# Designing a nanobody against a mycobacterial hydrolase

A phenylalanine in one of the target's loops is the landmark of this site, with a proline beside it and tyrosines and a tryptophan nearby. The target is an alpha/beta fold hydrolase from Mycobacterium, possibly a single domain of it, and the binder is a 121-residue nanobody. All structures and outcomes here come from computer predictions of the interface, and none is measured.

Target sequence: MAEPGWIDVTGPAGDLKALTWGPPDGPLALCLHGFPDTPYGWRKLAARLADAGWRVVAPFMRGYAPSAIPSDGSYHVGALMDDALRVRAAAGGTDNDVVIGHDWGAIAATGLAAMPDSPFAKAVLMSVPPSAAFRRRGGSAAERGRMAAHLAR

Starting nanobody: QVQLQESGGGVVGPGGSLRLACAFSGRTSGISDAAWFRQTPGEERDFVAAINLSDGSASYGDFVEGRFTITRDNAKNTVNLQMNFLKPEDTADYYCAARAILGPRSYRIYWGQGTQVTVSS

Computed backbone of the complex, before any changes:
């Protein structure tokens, strides 16, 4: 699989780092992991989306090295949403971005999609962690394919 | 308000076993889950295993291949990782993490400082 790129994102509670895949001018898919995971859990989905022309960006959520442990100690969903908006801005997001989330990332994604004038045109909420989806029997490939097809619509 | 301390790391030959322990101290009543991660210098931090402290259900990273077992002892506030059939590629710093749910919209992650596992040929 193609190795991801990296971006650095400054923030008031500490800096974040994010992985990137796909063409830099593609539509943005922002992937938010939960616990216990890292953005590398998105790697197989990100490869599928990148092949379909998406720019995928997946931050290490606050508190997950190499992203900072938040100086204010907050992991409230509002803080996660603010982090996601900063990552989106650093990645060059538009009004047609997509957010994908699992666990606490899904809670943040829900909040982002519900914002007035949300920049996210779609939100995808995963009930199964992305790393576990790669370990599942034959259903895992089908689920990844269905998700990529859903986002392409 | 929660401190995590790993122990049990060391040097072992291929095929050997080690048992890592993670001890929680402080305000431990809100901790819902624990996990082990590992990292080699200059490389990504990988998910190893996780356990729900309420029902004991566990999950594992792909590379584990049935060789590791995560368990809990809620009375002692510990989580353990039994590692069997160790390979040189299992050499890494191993970190314990815990998630505390503070409310419907709030949580906290606590991390230990790590314990080194070296599998030398």
């Amino acid at each position: 699989m193609a190795e991801p790129g990296w971006i650095d994102v400054t923030g008031p509670a500490g800096d974040l780092k994010a992985l990137t895949w796909g063409p830099p001018d593609g539509p943005l898919a922002l992937c938010l992991h939960g616990f216990p995971d890292t953005p590398y859990g998105w790697r197989k989905l990100a490869a599928r989306l990148a092949d379909a022309g998406w720019r995928v960006v997946a931050p290490f959520m606050r508190g997950y090295a190499p992203s900072a442990i938040p100086s204010d100690g907050s992991y409230h969903v509002g803080a996660l949403m603010d982090d996601a908006l900063r990552v989106r801005a650093a990645a060059g997001g538009t009004d047609n971005d997509v957010v994908i989330g699992h666990d606490w990332g899904a809670i943040a994604a829900t909040g982002l999609a519900a914002m007035p004038d949300s920049p996210f045109a779609k939100a995808v909420l995963m009930s199964v962690p992305p790393s576990a989806a790669f370990r599942r029997r034959g259903g895992s490939a089908a689920e990844r394919g269905r998700m990529a097809a859903h986002l392409a619509r | 308000q929660v401190q995590l301390q790993e122990s049990g790391g060391g040097v072992v030959g291929p095929g050997g076993s080690l048992r890592l322990a993670c001890a929680f101290s402080g305000r431990t009543s809100g901790i819902s889950d624990a996990a082990w991660f590992r990292q080699t210098p200059g490389e990504e931090r990988d998910f190893v295993a996780a356990i729900n402290l309420s029902d004991g259900s566990a999950s594992y990273g792909d590379f584990v291949e049935g060789r590791f077992t995560i368990t809990r002892d809620n009375a002692k506030n510990t989580v353990n990782l039994q590692m069997n059939f160790l390979k040189p590629e299992d050499t890494a710093d191993y970190y314990c993490a815990a998630r505390a749910i503070l409310g419907p919209r709030s949580y906290r992650i606590y991390w230990g400082q790590g314990t080194q596992v070296t599998v030398s040929s």

Numbering runs sequentially along each chain and follows no antibody scheme. At the start, the phenylalanine, target F35, touches the nanobody's CDR1 and CDR3 loops, while target P36 meets CDR1, CDR2 and the framework. Each step makes one mutation in the current lead, the best design so far, and is compared with that lead.

## Step 1: G to P at position 103

Problem: What happens when CDR3 changes from G to P at position 103?

Solution: Predicted binding is about the same, so the starting design remains the current lead. Binder G103 only grazes target W104. The proline variant cannot be placed on the target with confidence, so its contacts offer no explanation.

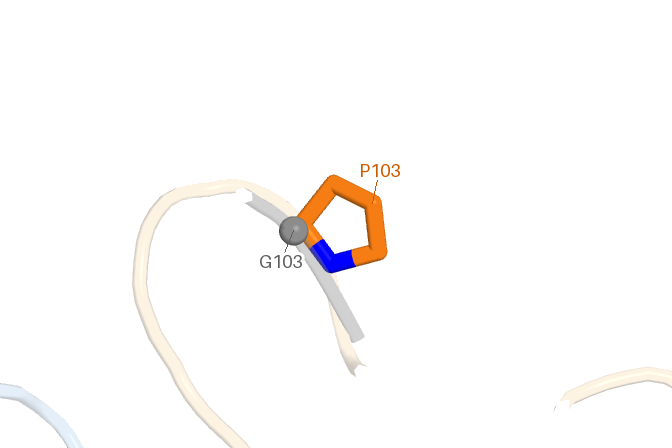
G to P at position 103, with no target residue near enough to draw; close-ups show the old side chain in gray, the new one in orange and target residues in blue. The close-ups each come from a single predicted structure, whose polar contacts are dashed; the text follows the consensus of the predictions, so the two can differ.

## Step 2: R to Q at position 99

Problem: How does the design respond to R to Q at position 99, in CDR3?

Solution: It is predicted to bind far more tightly and becomes the current lead. Binder R99 lies against target F35 and W104 and forms a salt bridge with target D103. Q99 gives up the salt bridge, keeps F35 and hydrogen bonds to W104. A shorter, neutral side chain may suit these aromatic surroundings better, since burying a charge means stripping away its water.

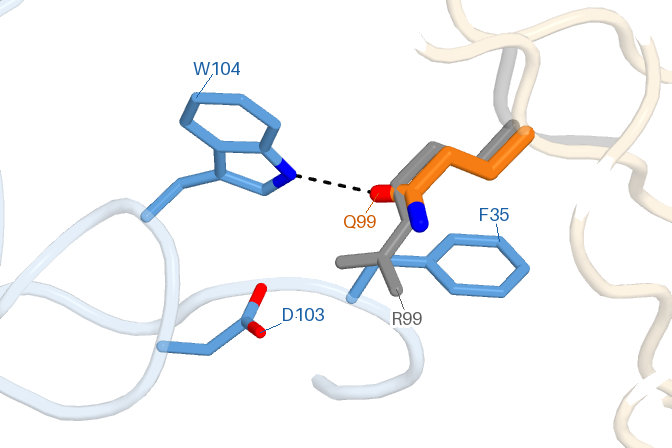
R to Q at position 99, with target F35, D103 and W104.

## Step 3: S to L at position 106

Problem: What does S to L at position 106, also in CDR3, do to binding?

Solution: No real change is predicted, and S106 stays. The serine just brushes target H76 and W104, whereas leucine rests against H76. Firmer contact here apparently adds little.

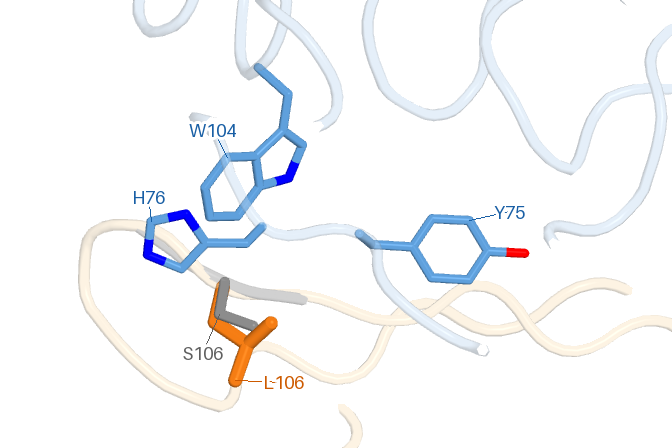
S to L at position 106, with target Y75, H76 and W104.

## Step 4: D to A at position 33

Problem: In CDR1, what follows from D to A at position 33?

Solution: The variant is expected to be a stronger binder and takes over as the current lead. Both D33 and A33 touch target F35, so the gain comes without a new partner. A small methyl group is probably a better neighbor for the nonpolar ring than a charged carboxylate.

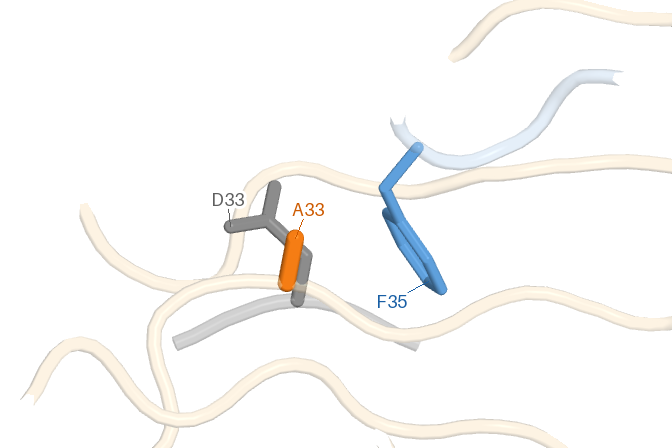
D to A at position 33, with target F35.

## Step 5: R to G at position 105

Problem: How does R to G at position 105, in CDR3, compare with the current lead?

Solution: This is a predicted loss, so R105 is kept. Glycine preserves the backbone-to-backbone hydrogen bond with target V77 but loses arginine's packing against target H76 and V77. Binder S106 also leaves target H76, and binder I109 leaves target Y75. Lost packing and a more flexible loop could both contribute.

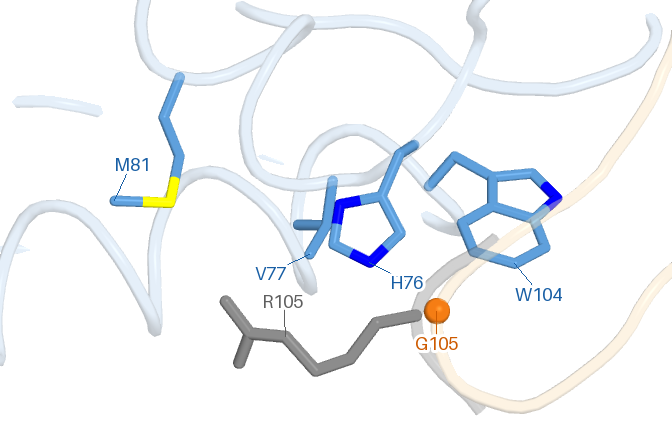
R to G at position 105, with target H76, V77, M81 and W104.

## Step 6: Q to R at position 99

Problem: With A33 now in place, what is the effect of Q to R at position 99?

Solution: The variant is predicted to bind far more weakly, and Q99 stays. Arginine keeps target F35 and restores the salt bridge with target D103, but the hydrogen bond to target W104 disappears. Elsewhere, binder Y60 gains a backbone hydrogen bond to target R135, and target Y64 exchanges contact with binder W111 for binder I109. As in step 2, the salt bridge does not appear to repay its cost.

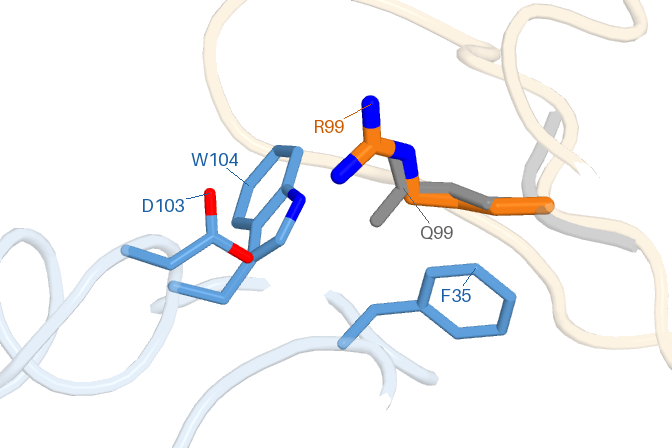
Q to R at position 99, with target F35, D103 and W104.

## Step 7: A to I at position 33

Problem: What comes of A to I at position 33, in CDR1?

Solution: A weaker binder is expected, and the current lead keeps A33. Isoleucine still touches target F35, but binder A35 loses that ring and binder S106 loses target H76, while binder Y60 gains a backbone hydrogen bond to target R135. With alanine ahead of both aspartate and isoleucine, small size seems to matter here.

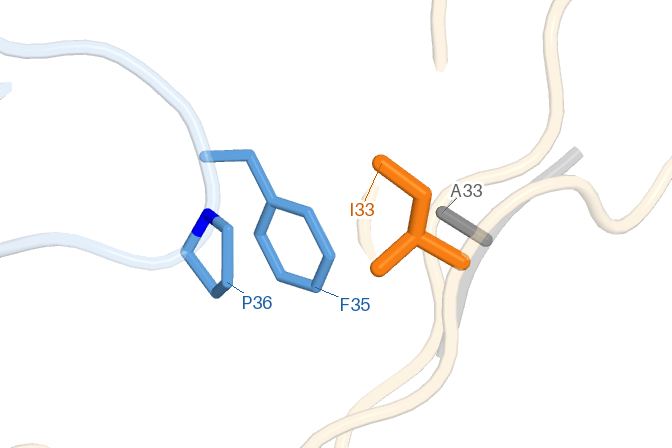
A to I at position 33, with target F35 and P36.

## Step 8: I to L at position 109

Problem: Does I to L at position 109, late in CDR3, change predicted binding?

Solution: It brings a large predicted gain, and L109 joins the current lead. Isoleucine touches target F35 and Y75; leucine keeps both and also reaches target G63 and Y64. The gain comes even though binder Y107 loses target L80 and binder R108 no longer lies against target Y75. Leucine has the same atoms as isoleucine but branches farther from the backbone, which probably fits this aromatic pocket better.

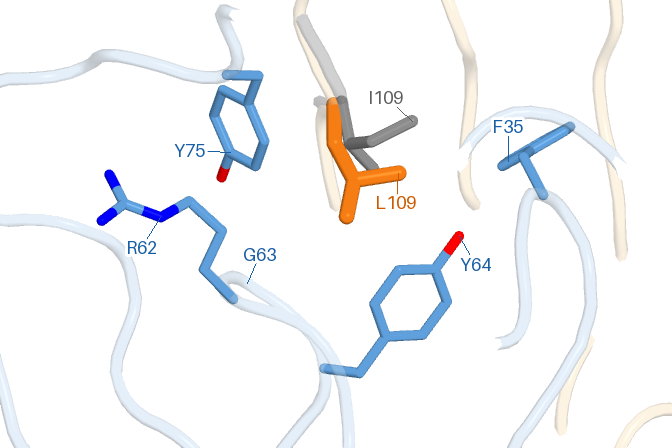
I to L at position 109, with target F35, R62, G63, Y64 and Y75.

## Step 9: L to D at position 109

Problem: How does the design fare with L to D at position 109?

Solution: It is expected to be a far weaker binder, so L109 remains. Leucine nestles among target F35, G63, Y64 and Y75, while the aspartate variant has no reliably modelled placement. Its contacts are unknown, but a charge would plausibly be costly among those rings.

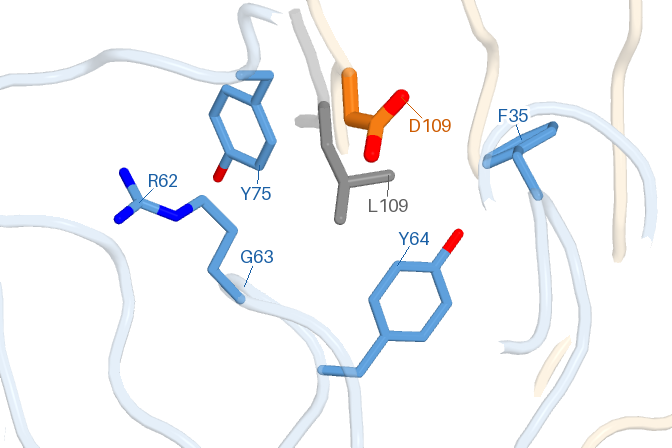
L to D at position 109, with target F35, R62, G63, Y64 and Y75.

## Step 10: L to F at position 109

Problem: And what about L to F at position 109?

Solution: The predicted loss is large, and the current lead is unchanged. Again the modelled position of the variant is too uncertain to read contacts from. Phenylalanine is hydrophobic like leucine, so its larger, rigid ring may simply not fit the space.

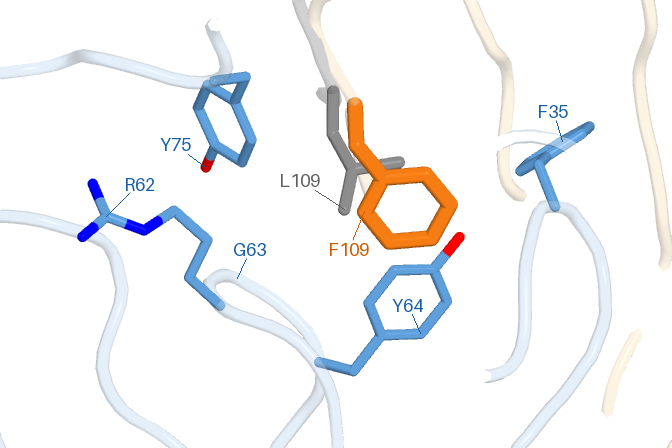
L to F at position 109, with target F35, R62, G63, Y64 and Y75.

## Step 11: A to V at position 50

Problem: In CDR2, what is the result of A to V at position 50?

Solution: Predicted binding holds roughly level, and A50 is retained. Alanine and valine both sit against target P36. The extra methyl groups seem to be tolerated but find no new partner.

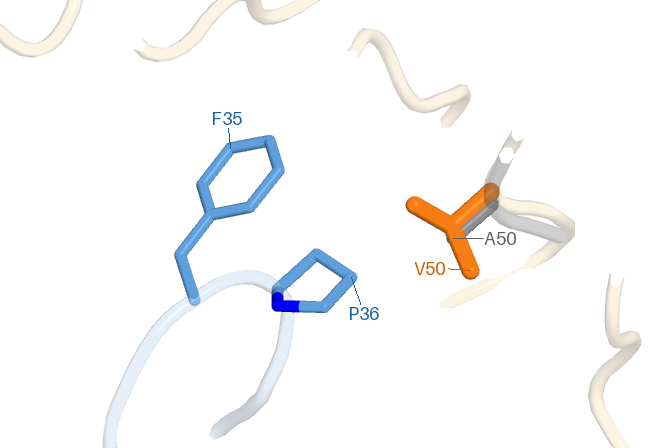
A to V at position 50, with target F35 and P36.

## Step 12: Y to N at position 107

Problem: What does Y to N at position 107, in CDR3, mean for the design?

Solution: It is predicted to bind much more weakly, so Y107 stays. Tyrosine contacts target Y75 and W104, whereas asparagine reaches only W104. Binder R108 comes to rest against target Y75, but this apparently cannot replace a broad aromatic ring.

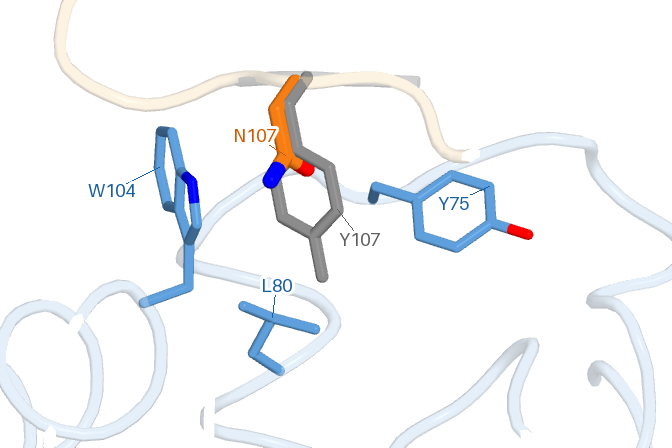
Y to N at position 107, with target Y75, L80 and W104.

## Step 13: L to H at position 109

Problem: Where does L to H at position 109 leave the design?

Solution: The outcome is a large predicted loss, and L109 is kept. Histidine retains target F35 and Y64, adds a hydrogen bond to Y64 and touches target W104, but gives up target G63 and Y75. Binder Y107 and R108 gain hydrogen bonds to target W104 and Y75, respectively.

The framework contacts change too. Binder F37 loses target T38, and binder E44 trades its contact with target W6 and hydrogen bond to target Y40 for a salt bridge with target R43. The new polar bonds seem a poor exchange for leucine's fit.

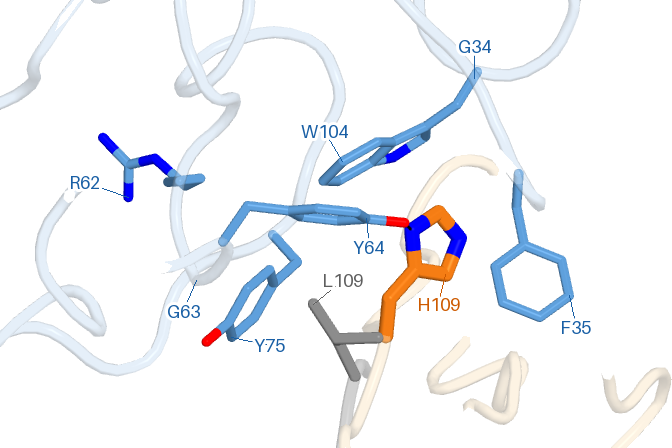
L to H at position 109, with target F35, G63, Y64, Y75 and W104 among the residues drawn.

## Step 14: Q to Y at position 99

Problem: How does Q to Y at position 99, in CDR3, turn out?

Solution: A much weaker binder is expected, and Q99 remains. Tyrosine keeps the target F35 contact and a hydrogen bond to target W104, and also lies against W104. Binder R45 gains target A65, but binder A33 loses target F35 and binder A35 loses target P36. The hydrogen bond alone is therefore not enough; tyrosine, like arginine, may be too large here.

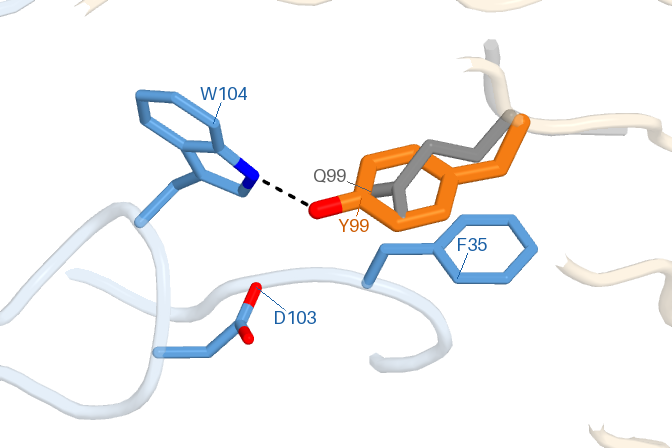
Q to Y at position 99, with target F35, D103 and W104.

## Step 15: A to Y at position 97

Problem: At the base of CDR3, what is the effect of A to Y at position 97?

Solution: The variant is predicted to bind far more weakly, so the current lead keeps A97. Alanine only skims target F35, while tyrosine presses against target F35 and Y64 and hydrogen bonds to Y64. These added contacts do not explain the loss, though crowding is possible.

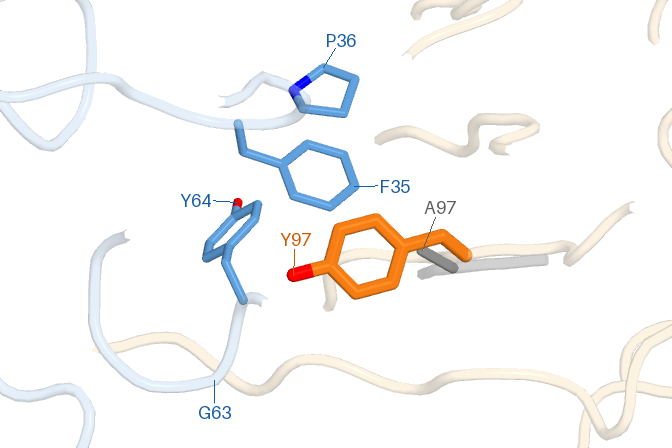
A to Y at position 97, with target F35, P36, G63 and Y64.

## Step 16: Y to A at position 107

Problem: What happens with Y to A at position 107, in CDR3?

Solution: A large loss is predicted, and Y107 stays. Like asparagine, alanine keeps target W104 but loses target Y75. Binder E44 also loses target P66. With polar and nonpolar replacements both falling short, the ring's reach across Y75 and W104 is probably what counts.

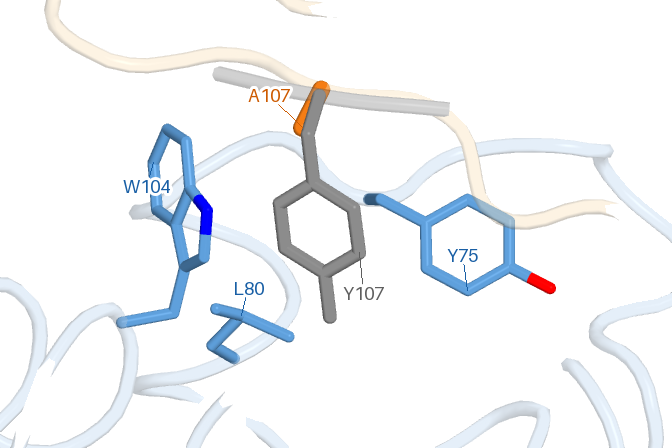
Y to A at position 107, with target Y75, L80 and W104.

## Step 17: R to E at position 105

Problem: Does R to E at position 105, a charge reversal in CDR3, alter binding?

Solution: The variant is expected to bind about as well, and R105 is retained. Glutamate keeps the packing against target H76 and V77 and the backbone hydrogen bond with V77. Together with the glycine result, this suggests that having a side chain to pack matters more than the sign of its charge.

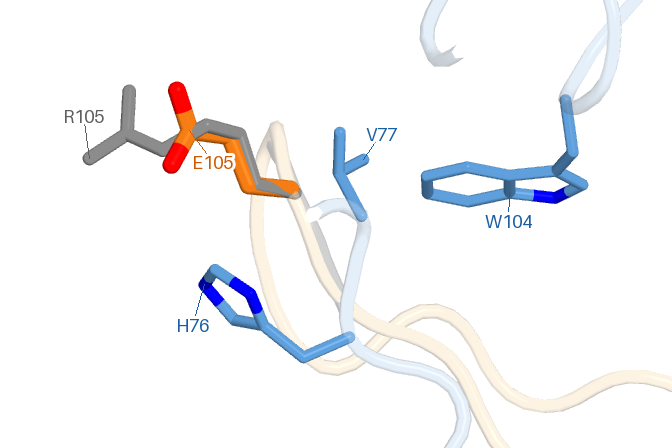
R to E at position 105, with target H76, V77 and W104.

## The final design

The best design carries R to Q at position 99, D to A at position 33 and I to L at position 109. It is predicted to bind far more tightly than the starting nanobody, and its interface is modelled with confidence.

Final nanobody: QVQLQESGGGVVGPGGSLRLACAFSGRTSGISAAAWFRQTPGEERDFVAAINLSDGSASYGDFVEGRFTITRDNAKNTVNLQMNFLKPEDTADYYCAAQAILGPRSYRLYWGQGTQVTVSS

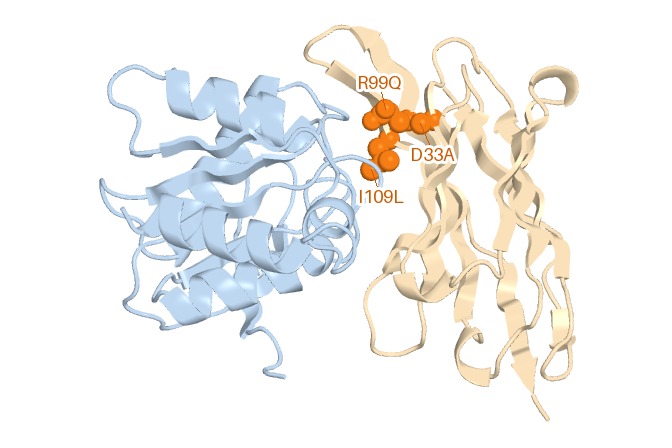
The whole final complex, with the target in pale blue, the binder in pale orange and the side chains that differ from the start as orange spheres.

## What this target wants from a binder

The predictions favor a close, uncharged fit around target F35 and its aromatic neighbors. Binder position 109 does best with leucine, set among target F35, G63, Y64 and Y75. Position 99 prefers glutamine, which touches target F35 and hydrogen bonds to target W104. Position 107 favors tyrosine, spanning target Y75 and W104, and positions 33 and 97 do best with alanine among the residues tried.

Other positions are more forgiving. Binder position 105 accepts arginine or glutamate against target H76 and V77, position 106 serine or leucine, and position 50 alanine or valine. The framework also takes part, though these steps do not test it: binder F37 and F47 meet target P36, binder E44 hydrogen bonds to target Y40, binder W111 hydrogen bonds to the backbone of target G63, and binder D62 pairs with target R135.

The predictions argue against charge at binder positions 33, 99 and 109, extra bulk at 33, 97 and 99, a ring at 109, a small residue at 107 and glycine at 105. On this surface they favor the right size and shape over an added salt bridge or hydrogen bond.